Mutational analysis of a minibinder against a bacterial addiction module antitoxin

The target was a bacterial addiction module antitoxin, with the sequence: MPYKIIPTPEFIKNVKNLRKKFKNIKTDIENLSLKLENNPTIGTKLSTNTYKIRLKNSDINKGKSGGYRVITYIVNQQNEIILLTIYAKSNQEIITDSEIEKLIDNTNN

The starting minibinder had the sequence: DKTRLFLKLMLSFVNAQYFGKGGIDPKKEKESVAEVADVLSKVSKKEVEDYFGNQKITDEIYAAYEHYLKLNQ

This is the structural model for those sequences.
Amino acid sequence: MPYKIIPTPEFIKNVKNLRKKFKNIKTDIENLSLKLENNPTIGTKLSTNTYKIRLKNSDINKGKSGGYRVITYIVNQQNEIILLTIYAKSNQEIITDSEIEKLIDNTNN
Amino acid sequence: DKTRLFLKLMLSFVNAQYFGKGGIDPKKEKESVAEVADVLSKVSKKEVEDYFGNQKITDEIYAAYEHYLKLNQ
Repeated sequence: MPYKIIPTPEFIKNVKNLRKKFKNIKTDIENLSLKLENNPTIGTKLSTNTYKIRLKNSDINKGKSGGYRVITYIVNQQNEIILLTIYAKSNQEIITDSEIEKLIDNTNN
Repeated sequence: DKTRLFLKLMLSFVNAQYFGKGGIDPKKEKESVAEVADVLSKVSKKEVEDYFGNQKITDEIYAAYEHYLKLNQ
């Protein structure tokens, strides 16, 4: 059973805000979704089911290190990849364990 | 599997809202609304509700689609 890729309200809110500055974010996210369908665990593991993915931002002349960060949460029992949040590295250098925990808790509600 | 279809729906909806506000780009608004309409023709409202697990997101998508349809008549 292939994994479903499900954006959270927080993810959608952040995409709306990033779209104001970065016109190609739709294509960049679509490319990420294709990669995730083939490999749900791409990126740097942050905790048991949580990953941070460096996503290229097509609207800047920087590699993946200067682009977006996407935090995923994998629900293996339901074959789901939850897109918890997205941010531009220029806006946020790190994400804390507390922030990630809050995002996961909100998904469970 | 309809995962790509639902992601396309969300992303096209975001673009439609962006281009429609303040008349930034009426041509791109039309293209984005056409993509939203195309996806919505292939899925039921219940399928959208079930996929996102969130009635507020579903209502926003359908409200934005109806709004943009009225603007493009």

All structures and effects on binding described here were computed, and none was measured.

The first mutant carried D1N, at a binder loop position where the aspartate lay close to the like-charged target E37. The mutation was expected to enhance affinity, and this mutant became the working design. N1 packed against target P2 and hydrogen-bonded to the backbone of target Y3, while binder T3 gained a hydrogen bond to the backbone of target I5. The neutral amide probably relieved repulsion while supplying a hydrogen-bond donor.

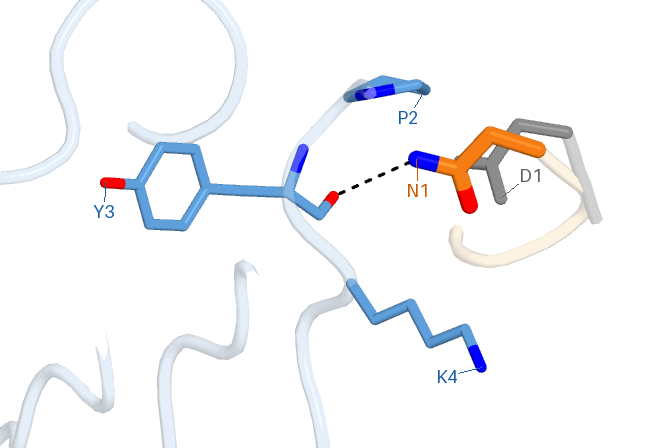
D1N is shown with the old side chain in gray, the new one in orange, and target P2, Y3 and K4 in blue. These views use one predicted model apiece and draw its polar contacts as dashes; some don't hold up in repeat predictions, and the text doesn't count them.

In helix 1 of the binder, R4K replaced an arginine that rested against target L34 and E37 and formed a salt bridge with the latter. The modelled interaction became weaker, so R4 was kept. Lysine preserved the charge but scarcely reached either residue, which suggested that the length and broad guanidinium group of arginine mattered.

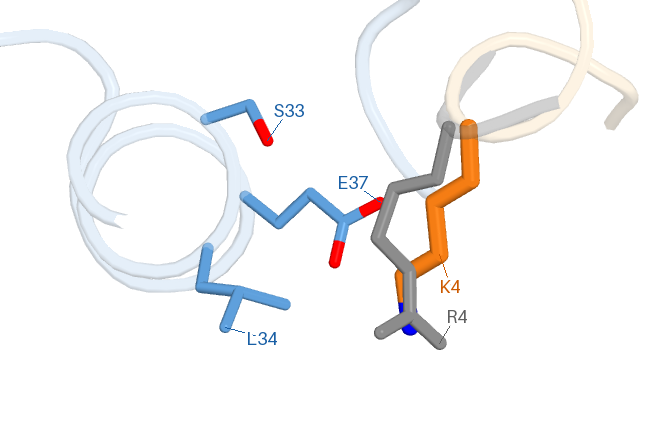
R4K is shown beside target S33, L34 and E37.

F19Y added a hydroxyl to a ring in helix 1 that only grazed target R19. Predicted affinity was essentially unchanged, and F19 stayed. The tyrosine formed a hydrogen bond to target R19, but this may have done little more than replace bonds that both groups could make with water.

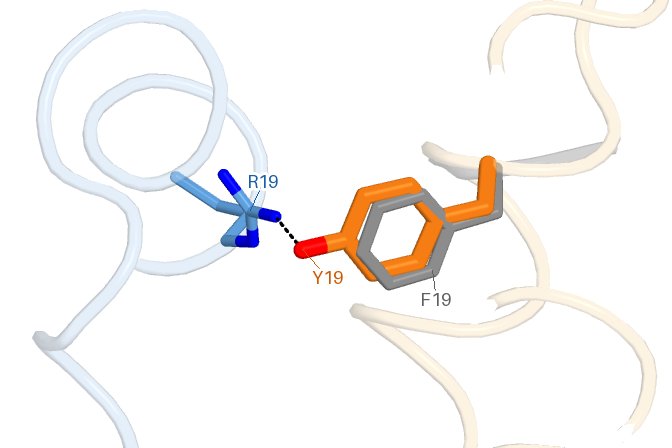
F19Y is shown with target R19.

Binder Q55, in helix 4, hydrogen-bonded to the backbone of target P7 and lay against target P9. Its mutation, Q55F, was expected to reduce affinity and was not retained. Phenylalanine found no lasting contact with the target, so the amide's hydrogen bond was apparently given up with no packing in return.

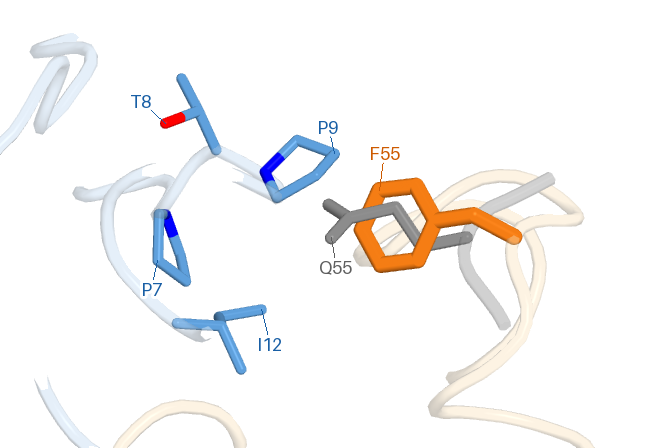
Q55F is shown near target P7, T8, P9 and I12.

N1F put an aromatic ring in place of the asparagine that touched target P2 and bonded to the backbone of target Y3. A much weaker interaction was predicted, and N1 remained. The mutant could not be placed reliably on the target. A plausible cause was that the bulky phenylalanine side chain could not hydrogen-bond to the target backbone.

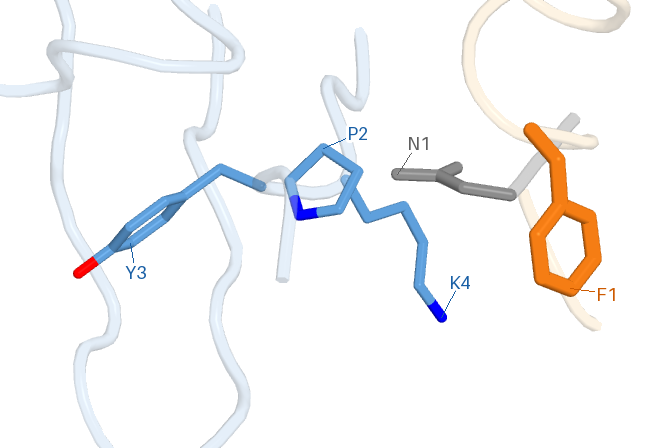
N1F is shown alongside target P2, Y3 and K4.

K56E reversed the charge of a helix 4 residue that had no persistent contact with the target. Predicted affinity fell sharply, and the mutation was discarded. E56 was no more engaged than the lysine. Elsewhere, binder N1 lost its bond to target Y3, and binder Y51 and Q55 lost packing on target P7 and P9, respectively, although new contacts included a salt bridge from binder E29 to target R19. Contacts at the mutated position did not explain the result.

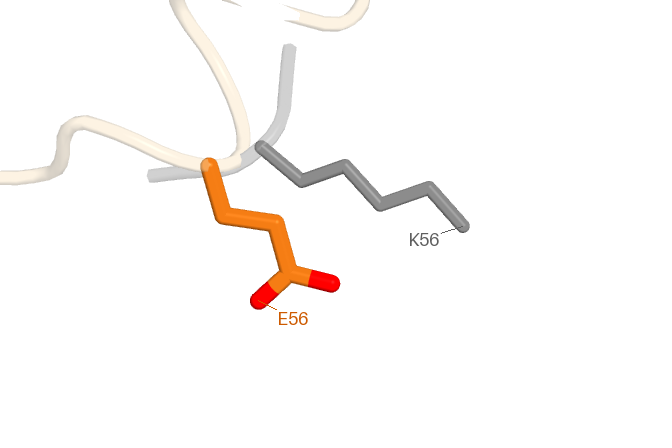
K56E is shown with no target residue near enough to be drawn.

L11G removed a helix 1 side chain that packed against target K26, I29 and E30. The modelled interaction grew stronger, making D1N+L11G the working design. G11 only brushed target K26, but binder M10 now reached target I29, binder F52 met target I12, and binder N54 replaced Q55 against target P9. Binder N1 no longer packed on target P2. Glycine usually costs helix stability, so the gain suggested that leucine had crowded this site and kept other residues from settling against the target.

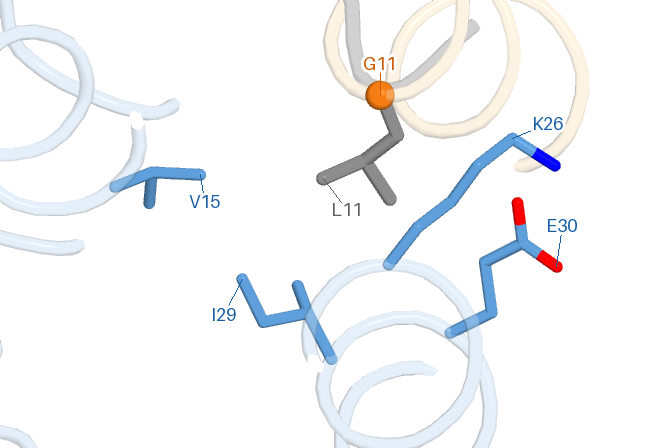
L11G is shown among target V15, K26, I29 and E30.

On this background, F19D exchanged the ring at the edge of target R19 for a carboxylate. It was expected to reduce affinity greatly and was not adopted. No dependable binding arrangement emerged, despite the opposite charge nearby. Loss of the large ring and the poor helix propensity of aspartate may both have contributed.

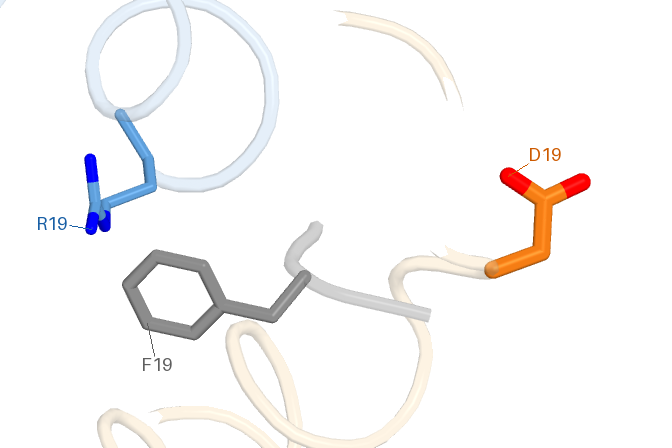
F19D is overlaid on the earlier design's pose, next to target R19.

T3S removed a methyl group from the helix 1 threonine that packed on target I5 and hydrogen-bonded to its backbone. Computed affinity declined, leaving T3 in place. Serine kept both interactions, but binder M10 lost contact with target P7, while binder R4, F13 and Y18 gained contacts. These mixed changes offered no clear explanation.

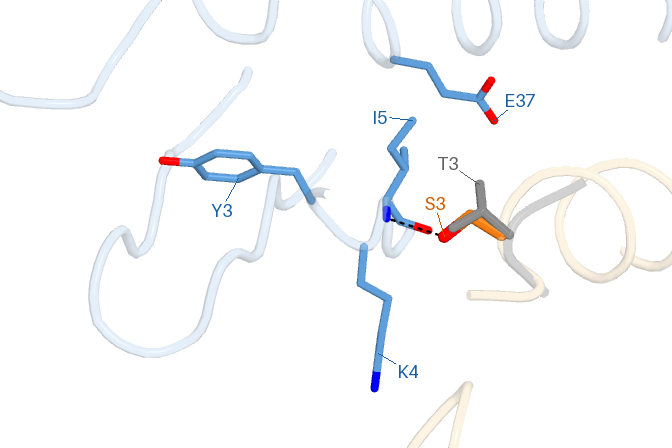
T3S is shown with target Y3, K4, I5 and E37.

G11E introduced an acidic side chain where glycine had lain just within reach of target K26. The modelled interaction weakened severely, and glycine was retained. The position of the binder became uncertain. As with leucine, a side chain here may have crowded the interface, and a carboxylate could also have been repelled by target E30.

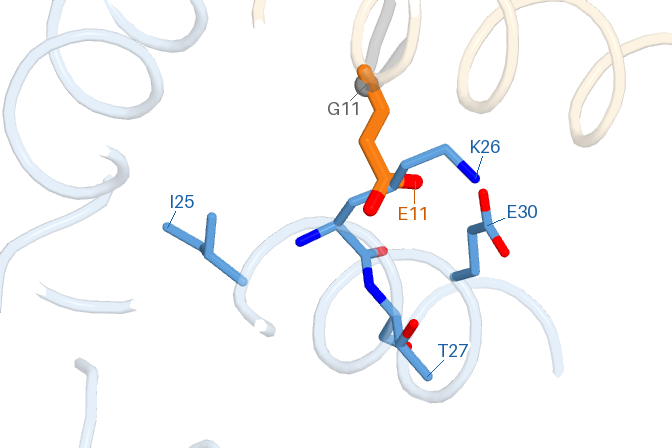
G11E is superimposed on the earlier design's pose, with target I25, K26, T27 and E30.

In helix 2, E35K reversed the charge of the glutamate that formed a salt bridge with target K26. A large loss of affinity was predicted, so E35 was kept. No trustworthy model of the complex was obtained, probably because an attractive charge pair had become a repulsive one.

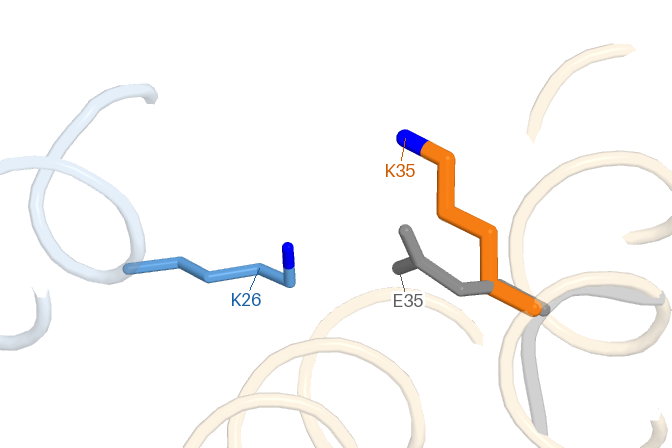
E35K is placed on the earlier design's pose, beside target K26.

V14D altered a helix 1 valine that nestled against target V15, K16 and R19. This mutation was expected to reduce affinity markedly and was set aside. The mutant had no well-defined placement on the target. Lysine and arginine offer nonpolar stems as well as charged tips, and burying a carboxylate against those stems and target V15 probably cost more than charge attraction could repay.

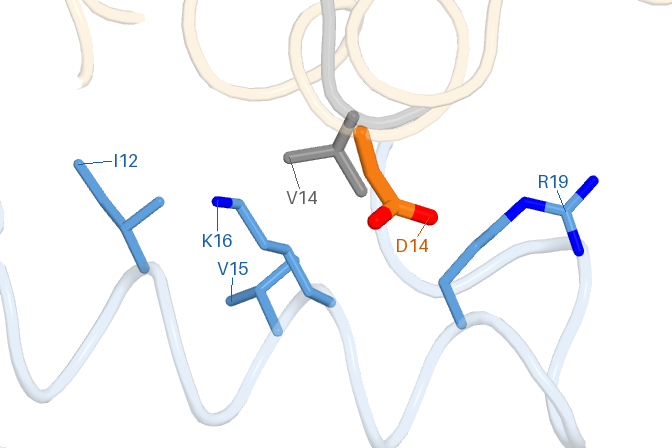
V14D is overlaid on the earlier design's pose, amid target I12, V15, K16 and R19.

F52L substituted a smaller hydrophobic residue for the helix 3 phenylalanine that leaned on target I12. The interaction became far weaker in the model, and F52 was preserved. The binder sat differently on the target, with L52 making only glancing contact with target P9. The ring may therefore have helped to set the orientation of the binder.

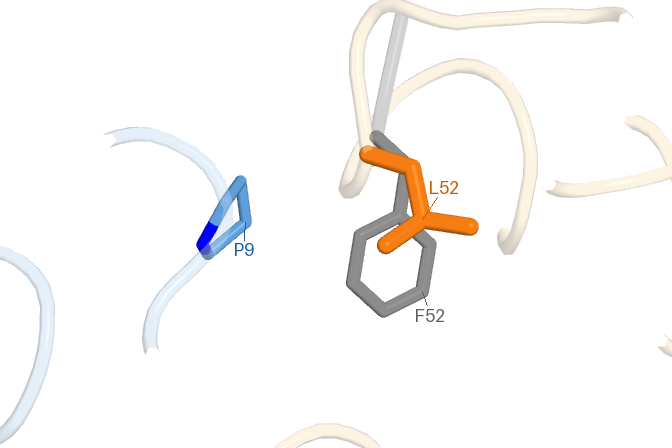
F52L is shown near target P9, with the old binder superimposed on the new pose.

F19T placed a small, branched residue where phenylalanine made marginal contact with target R19. The expected effect was reduced affinity, and the working design was unchanged. T19 had no stable target contact, and binder N1 lost its bond to the backbone of target Y3. Since tyrosine was tolerated and aspartate was not, the position seemed to favor an aromatic ring, perhaps to support the binder's own structure.

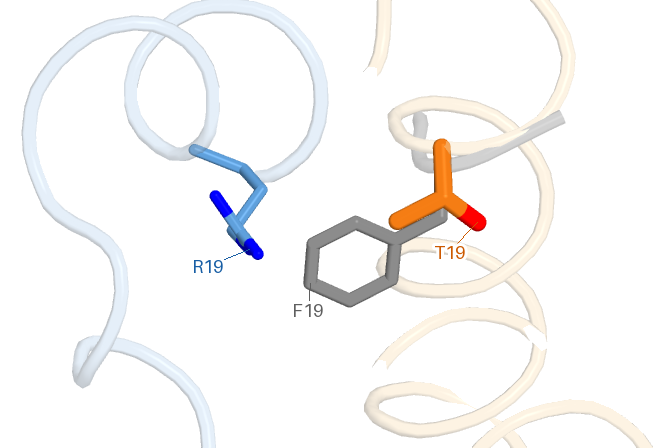
F19T is shown beside target R19.

N15D gave a negative charge to the helix 1 residue that hydrogen-bonded to target R19. Predicted affinity dropped steeply, and N15 was retained. D15 did form a salt bridge with target R19, and other gains included a hydrogen bond from binder S12 to target K26. However, binder M10 lost its packing on target P7 and I29, and binder N1 its bond to target Y3. The new charge pair may have come at the expense of the fit elsewhere.

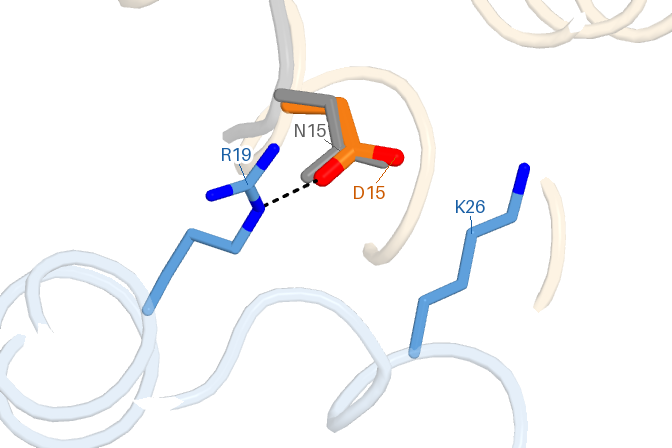
N15D is shown with target R19 and K26.

V14L enlarged the hydrophobic side chain seated against target V15, K16 and R19. The modelled interaction was much weaker, so valine stayed. No convincing bound structure was found. Together with V14D, this suggested a site that selected for size and shape as well as nonpolar character.

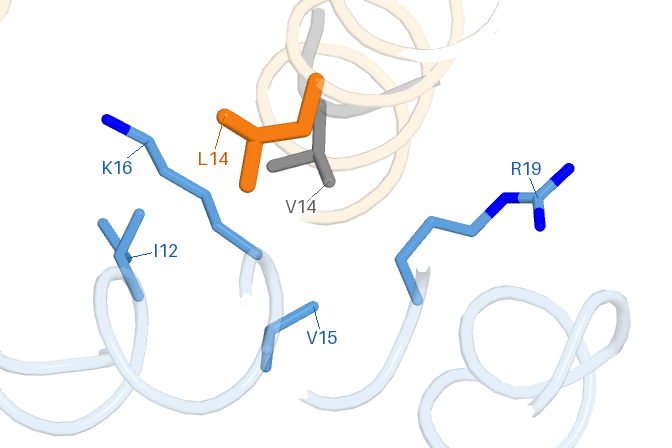
V14L is placed on the earlier design's pose, with target I12, V15, K16 and R19.

F13M replaced the helix 1 ring lying against target K16 with a flexible side chain. It was expected to reduce affinity and was not carried forward. M13 only skimmed target I12 and K16, and binder M10 and Y51 lost their packing on target P7. New contacts from binder I24 to target K21 and K23, and from binder D25 to target K23, apparently did not compensate. The flat ring probably gave target K16 a better packing surface.

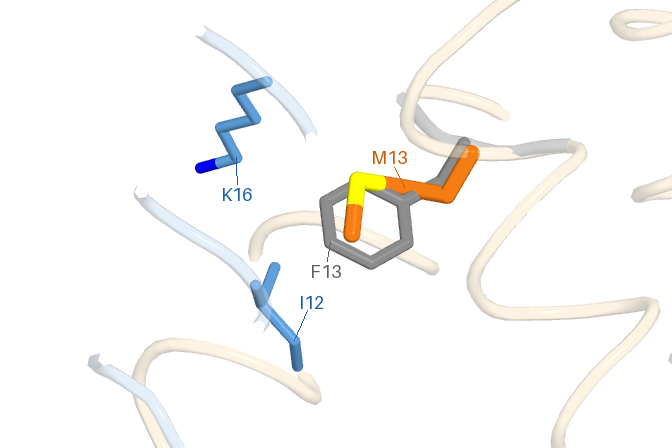
F13M is shown next to target I12 and K16.

N1E placed a carboxylate where asparagine was now hydrogen-bonded to the backbone of target P2 and Y3. The computed interaction weakened greatly, and N1 was kept. E1 made no sustained contact with the target, although binder F52 gained packing on target P7. As with the original aspartate, the side chain could not donate a hydrogen bond and may have been repelled by target E37.

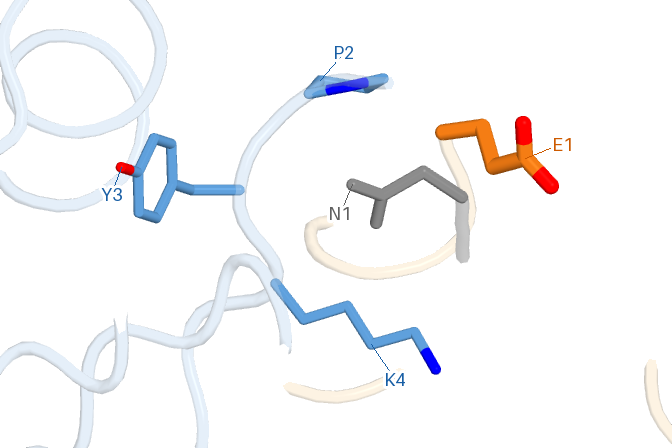
N1E is shown near target P2, Y3 and K4.

The best design overall was D1N+L11G, whose modelled interaction was far stronger than that of the starting binder and whose interface was predicted with confidence. Its sequence was: NKTRLFLKLMGSFVNAQYFGKGGIDPKKEKESVAEVADVLSKVSKKEVEDYFGNQKITDEIYAAYEHYLKLNQ

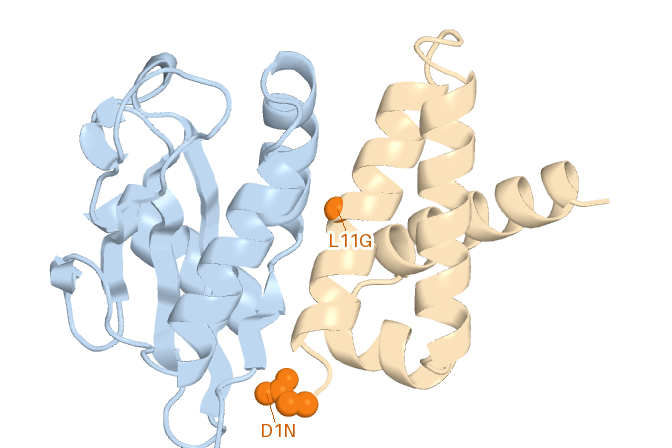
The whole final complex is shown with the target in pale blue, the binder in pale orange, and the side chains that differ from the start as orange spheres.

Taken together, the predictions favored a closely fitted hydrophobic face on binder helix 1. Binder L7 covered target I5 and P7, and binder M10 spanned target P7, F11, I12 and I29, with binder Y18 against target R19 and K20. From the other helices, binder Y51 engaged target I5, I6 and P7, binder I57 touched target I12, and binder E60 paired with target K16. None of these binder residues was mutated, so their importance was inferred from contacts alone. Among the binder positions tested, the models preferred glycine at 11, the compact valine at 14, and aromatic rings at 13 and 52, facing target K16 and I12, respectively. Either phenylalanine or tyrosine suited position 19.

Around this face, the predictions favored a neutral amide at binder position 1 and threonine at 3, both bonding to the backbone near the target's N terminus. They also favored arginine at 4 against target L34, asparagine at 15 for target R19, glutamate at 35 for target K26, and lysine over glutamate at 56. They argued against added bulk at binder positions 1, 11 and 14, a positive charge at 35, phenylalanine at 55, and acidic residues at 1, 11, 14, 15 and 19, even where a basic target residue lay close by.